# Side-chain chemistry at a nanobody interface with human TLR5

This site on human Toll-like receptor 5 (TLR5) poses a mixed chemical problem. Acidic side chains and exposed backbone lie beside tryptophans, aliphatic residues and an arginine, so a binder must cover nonpolar surface while replacing the hydrogen bonds that polar groups make with water. All structures and outcomes described here are computational predictions, and real binding may differ.

Target sequence: YKYDAYLCFSSKDFTWVQNALLKHLDTQYSDQNRFNLCFEERDFVPGENRIANIQDAIWNSRKIVCLVSRHFLRDGWCLEAFSYAQGRCLSDLNSALIMVVVGSLSQYQLMKHQSIRGFVQKQQYLRWPEDLQDVGWFLHKLSQQI

Starting nanobody: EVQLVESGGGLVQPGGSLRLSCAASGFTFSDYAMGWFRQAPGQEREFVALISWSGGKTYYSDSAKGRFTISRDNAKNTVYLQMNSLKPEDTGVYFCAATEYIYDSSGTYDYWGQGTQVTVSS

The predicted pose of the binder on its target:
Amino acid sequence: YKYDAYLCFSSKDFTWVQNALLKHLDTQYSDQNRFNLCFEERDFVPGENRIANIQDAIWNSRKIVCLVSRHFLRDGWCLEAFSYAQGRCLSDLNSALIMVVVGSLSQYQLMKHQSIRGFVQKQQYLRWPEDLQDVGWFLHKLSQQI
Amino acid sequence: EVQLVESGGGLVQPGGSLRLSCAASGFTFSDYAMGWFRQAPGQEREFVALISWSGGKTYYSDSAKGRFTISRDNAKNTVYLQMNSLKPEDTGVYFCAATEYIYDSSGTYDYWGQGTQVTVSS
């Protein structure tokens, strides 16, 4: 694989993704970080078909991390990427797809979205902590799943 | 248009109390964590207090712990800072700030108010 993980997120979440995740995980942000990550704002080819960039990122990445916020859920491209990533997990459904819930989203709110409902019902997701004392533990746990 | 409007500042003697309010509009208040920051003349803006979107988690700077209480009323779209046992070093402009996601208490905030002056002097 070209990448350890593709981070799929809404462009409206980019500042948070950069400060909370990329600065701690991505090798281009620091030599001390562990992973060669892919994300749209840096790694997509400008002017190319967006769905083709998404499909290439999914197939060239060992893991797909979907950062599910309310902005993610309002973005048709993010939902399409989630659905496409599920199709890649052929015999071991969802083994490559990591779902992370971000922000003030209840299970009831998540269940309204058909694309993610299977993951939500099975509790197959991580939740970004509301408690700042748990951020270090969360980053460790996410790193172990990648 | 997003607006954060602080009120409740003023002149108070050392040992006194003030209650700051910040009224929010233009966004879904219950989806945002809210913070208070302060800035003395010639100083960098410093973190005072933060409350999570649910109100279930609060964080304070060392200088604020035990003296200040942050709270929120999601029905009124308002965050409060109760300041007790005020000291001259608490003097400054107090800013309300909002962010959807917490990753650091002093991190980047999406929206800022204009500030309210607090002066602690005999």

Numbering is sequential along each chain and follows no antibody scheme. In the starting model, the binder's CDR2 meets the target loop at E130 and D131, CDR1 reaches target R70 and S104, and CDR3 covers the surface around target W16. Each mutant is compared with the baseline, the best design so far.

## K to S at position 57, Y to D at 59 and E to Y at 100

Introducing these three mutations is predicted to lower binding. The binder loses two salt bridges, from K57 to target D131 and from E100 to target R70, along with both hydrogen bonds of Y59. In exchange, S57 hydrogen-bonds to target D131, and Y100 to the backbone of target R70 and V102. The exchange seems unfavorable, although no single mutation can be blamed. The baseline stays.

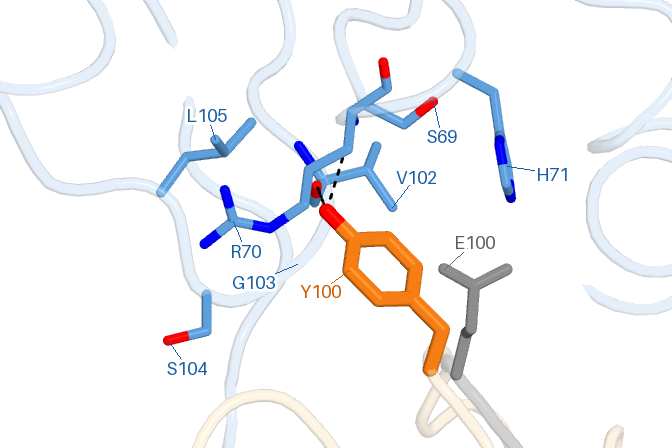
E to Y at position 100, with the old side chain gray, the new one orange and target residues, including R70, H71 and V102, blue. Throughout, dashed lines are the polar contacts of just the one model drawn; the text counts only contacts that most of the models share.

## K to S at position 57, Y to D at 59 and Y to W at 103

With this combination, predicted binding weakens. Binder Y103 lies against target W16, N19 and A20 and hydrogen-bonds to N19, whereas the tryptophan only grazes target L132. The salt bridge from binder K57 and the hydrogen bonds from Y59 also disappear. Losses in either loop could account for the result, and the mutant is discarded.

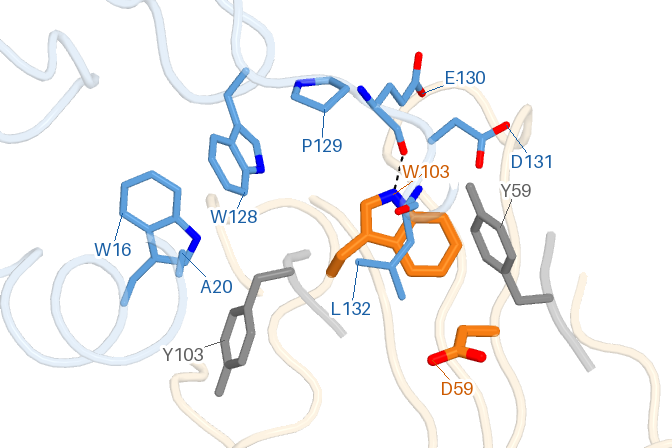
Y to W at position 103 and Y to D at 59, with target W16, A20 and W128 through L132.

## K to T at position 57 and T to V at 99

This pair, as modeled, appears to enhance binding slightly. Binder T57 still touches target D131 but gives up the lysine's salt bridge, and position 99 has no stable target contact with either residue. The contacts do not explain the gain, though they suggest that this salt bridge is dispensable. Both mutations enter the baseline.

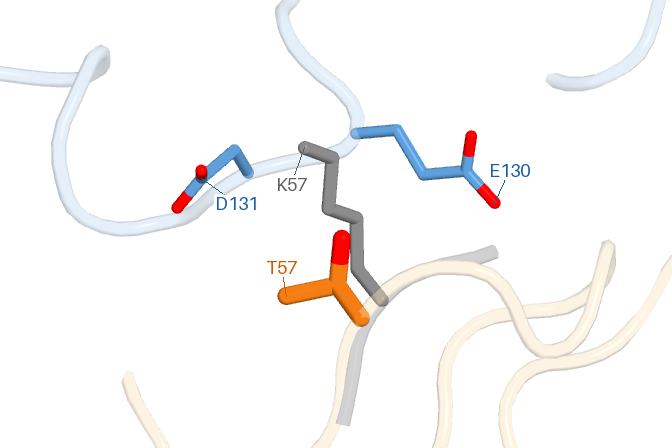
K to T at position 57, with target E130 and D131.

## Y to F at position 103

Removing this hydroxyl is expected to weaken binding. The phenylalanine rests against target W16, N19 and A20 but cannot make the tyrosine's hydrogen bond to N19. Binder T108 also loses touch with target T15, while Y59 gains contacts with target D131 and Q133. The bond to N19 plausibly matters in this arrangement of CDR3, and the baseline keeps tyrosine.

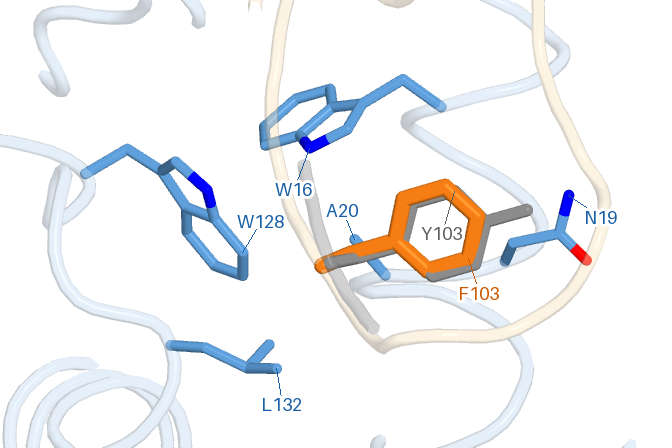
Y to F at position 103, with target W16, N19, A20, W128 and L132.

## W to Q at position 53 and Y to D at 101

The double mutation greatly reduces predicted affinity. In the baseline, binder W53 covers target S104 and E130, while Y101 sits against target W16, V102 and G103 and hydrogen-bonds to D13. The mutant cannot be placed reliably on the target, so its contacts are unknown. Losing two large rings and putting a carboxylate near target D13 are plausible causes, which this mutant cannot separate. Neither mutation is kept.

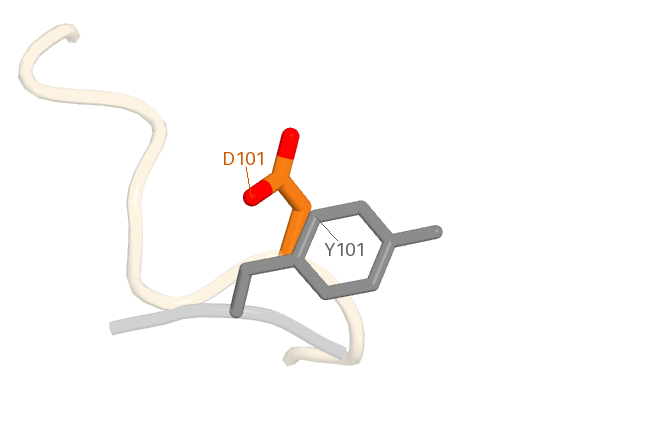
Y to D at position 101, with the old binder superimposed on the new pose.

## T to S at position 57, Y to D at 59 and A to R at 98

Introducing these mutations lowers computed binding. Binder S57 gains a hydrogen bond to target D131, and R98 makes no lasting target contact. Binder D59 still touches target L132 but loses the tyrosine's hydrogen bonds to D131 and the L132 backbone. Aspartate at 59 now recurs in three poorer mutants, which suggests repulsion from the acidic loop, although other mutations accompany it each time. The baseline is unchanged.

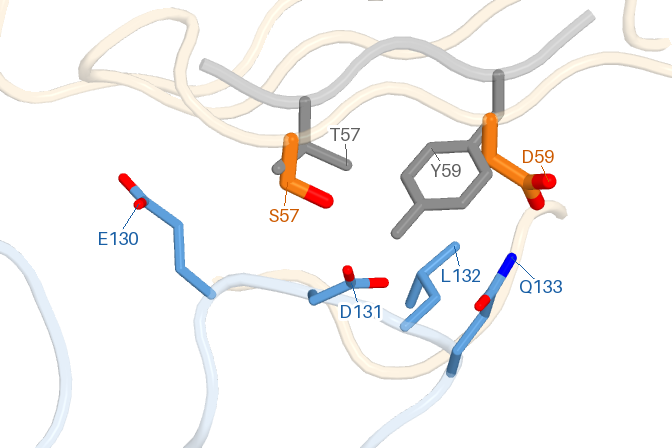
T to S at position 57 and Y to D at 59, with target E130 through Q133.

## A to Y at position 33

With tyrosine at this CDR1 position, predicted binding improves. The alanine has no stable contact with the target, whereas the tyrosine lies against target E130 and L132 and hydrogen-bonds to the E130 backbone. It probably fills unused space, offering both nonpolar surface and a polar tip.

Elsewhere, binder E100 loses its hydrogen bond to target H71 but also escapes the like charge of target D13. The mutation joins the baseline.

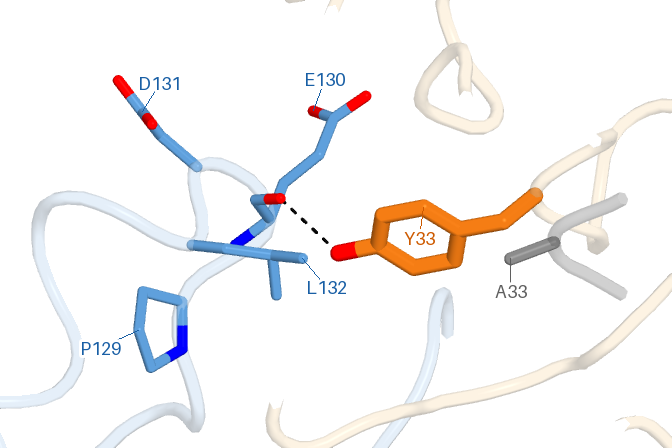
A to Y at position 33, with target P129 through L132.

## Y to F at position 103, on the Y33 baseline

Modeled on this baseline, the mutation appears to leave binding unaffected. Binder Y103 now hydrogen-bonds to target H24 instead of N19, and its ring touches target N19, A20, H24, W128 and V135. Phenylalanine preserves that packing and loses only the hydrogen bond. Broader ring contact may make the hydroxyl less important than before. With no clear gain, tyrosine stays.

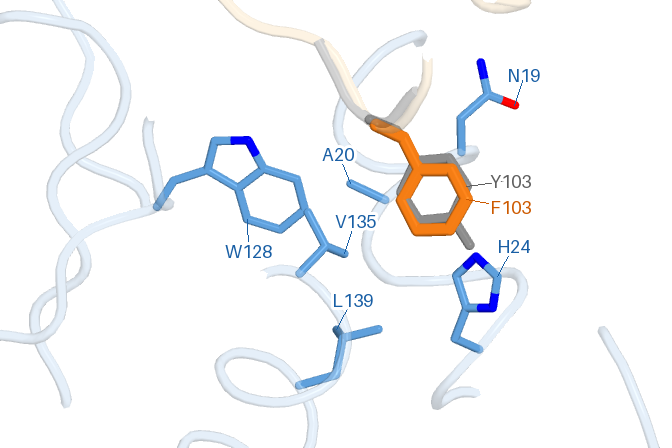
Y to F at position 103, with target N19, A20, H24, W128 and V135.

## T to S at position 57 and Y to F at 103

Together these mutations are expected to leave binding about as it is. Binder S57 touches target D131 just as threonine does. F103 retains most of the ring contacts but loses target N19 and the hydrogen bond to H24, and binder Y101 parts from target G103. These changes seem tolerated, but the pair is not carried forward.

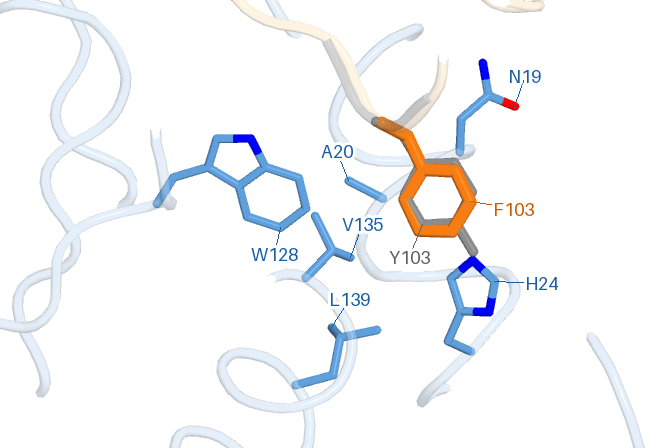
Y to F at position 103, among target residues including A20, H24, W128 and V135.

## T to S at position 57

Alone, this mutation slightly enhances predicted affinity. Both residues rest against target D131, so the contacts offer no clear explanation. The smaller, unbranched serine may simply fit more easily beside the loop. S57 becomes part of the baseline.

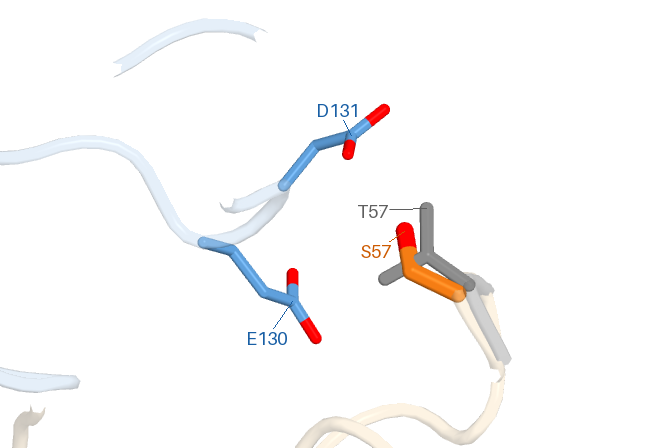
T to S at position 57, with target E130 and D131.

## Y to L at position 59, I to L at 102 and S to E at 106

Introducing this set is predicted to leave binding intact. Binder L59 trades the tyrosine's contacts with target D131 and L132 for one with Q133, while binder S57 picks up a hydrogen bond to D131. L102 keeps the backbone hydrogen bond to target W128 and adds one to W16. Binder E106 has no stable partner on the target. Gains may offset losses here, and the baseline stays.

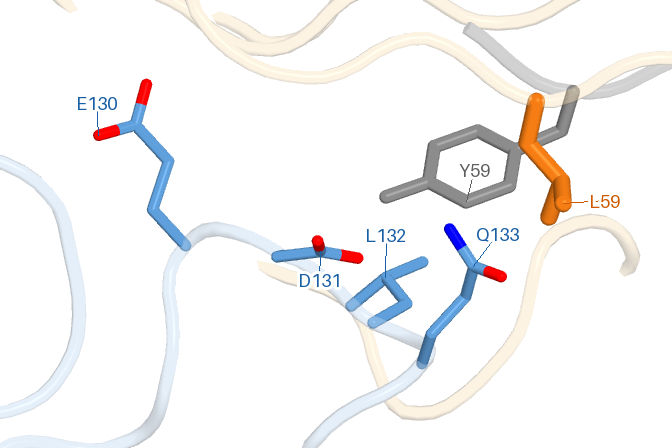
Y to L at position 59, with target E130 through Q133.

## S to N at position 54 and T to Y at 108

With these two mutations, modeled binding weakens. Binder S54 holds target E130 through both backbone and side-chain hydrogen bonds, whereas asparagine hardly reaches it. Binder S57 switches from target D131 to hydrogen-bond with E130, and Y33 no longer lies against that glutamate. Y108 makes fuller contact with target T15. Disturbance around E130 is the likelier cause, though it is not isolated, and both mutations are dropped.

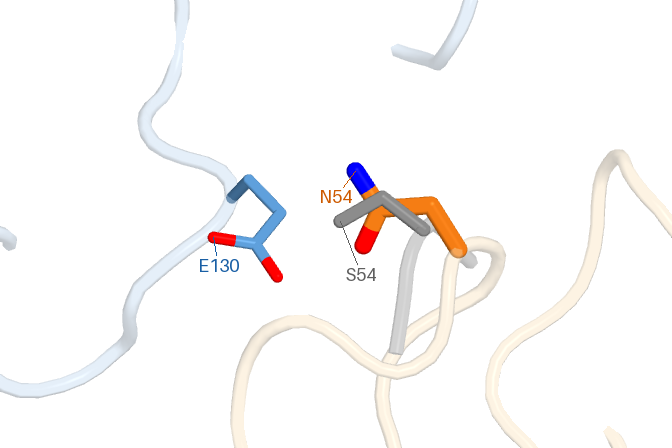
S to N at position 54, with target E130.

## S to E at position 106 and G to Q at 107

In the model, this CDR3 pair appears to impair binding. Neither position has a stable target contact before or after. However, binder Y59 loses its hydrogen bonds to target D131 and L132, and Y101 loses its bond to target D13. The effect is probably indirect, through loop shape or the seating of the binder. The baseline is retained.

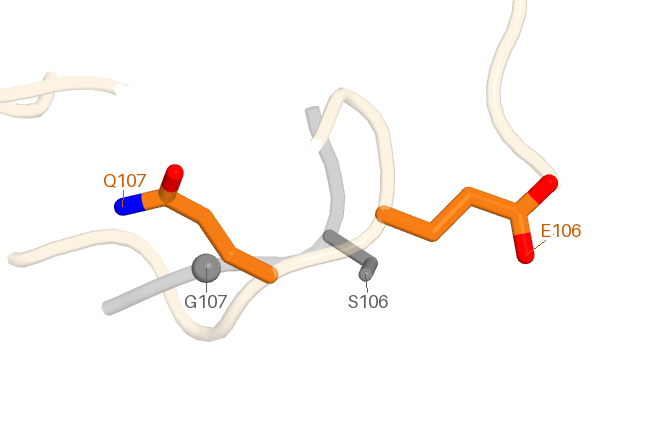
S to E at position 106 and G to Q at 107.

## G to Q at position 107

This mutation alone is expected to weaken binding. The glutamine finds no lasting partner on the target, yet binder Y59 again loses both hydrogen bonds. Binder E100 loses its salt bridge to target R70 while gaining a hydrogen bond to H71. Glycine permits backbone angles that other residues disfavor, and CDR3 may rely on that freedom. The baseline keeps G107.

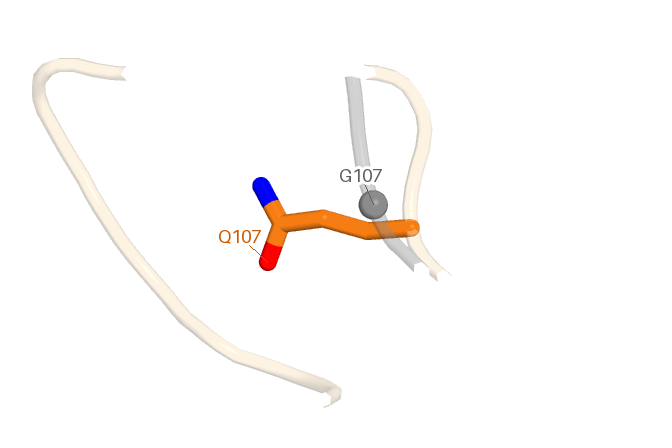
G to Q at position 107.

## The resulting design

The best design carries A to Y at position 33, K to S at 57 (by way of threonine) and T to V at 99. It is predicted to bind far better than the starting nanobody, and its interface is modeled with confidence.

Final sequence: EVQLVESGGGLVQPGGSLRLSCAASGFTFSDYYMGWFRQAPGQEREFVALISWSGGSTYYSDSAKGRFTISRDNAKNTVYLQMNSLKPEDTGVYFCAAVEYIYDSSGTYDYWGQGTQVTVSS

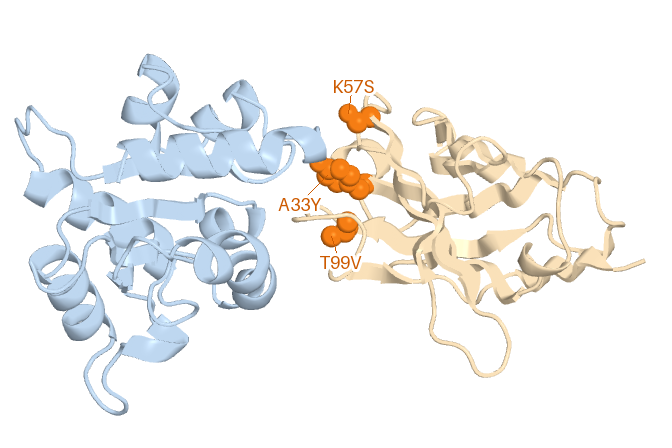
The final complex, with the target pale blue, the binder pale orange and side chains that differ from the start as orange spheres.

## What this target wants from a binder

Along the target's acidic loop, the predictions favor neutral hydrogen-bonding residues and aromatic rings. Binder S52 and S54 bond to target E130 and W53 lies against it, while Y33, the clearest single gain, spans target E130 and L132. A small polar residue suits binder position 57. Tyrosine suits 59, with leucine tolerated in one combination.

Across the rest of the site, the favored model pairs binder D31 and E100 with target R70, sets Y101 against target D13 and W16, and bonds the backbone of position 102 to target W128. Tyrosine is the safer ring at binder position 103, since phenylalanine matches it only on the Y33 background.

The predictions disfavor replacing G107 with glutamine. On evidence from combined mutations only, they also argue against aspartate at 59, asparagine at 54, tyrosine at 100, tryptophan at 103 and, most strongly, removing the rings at 53 and 101 together.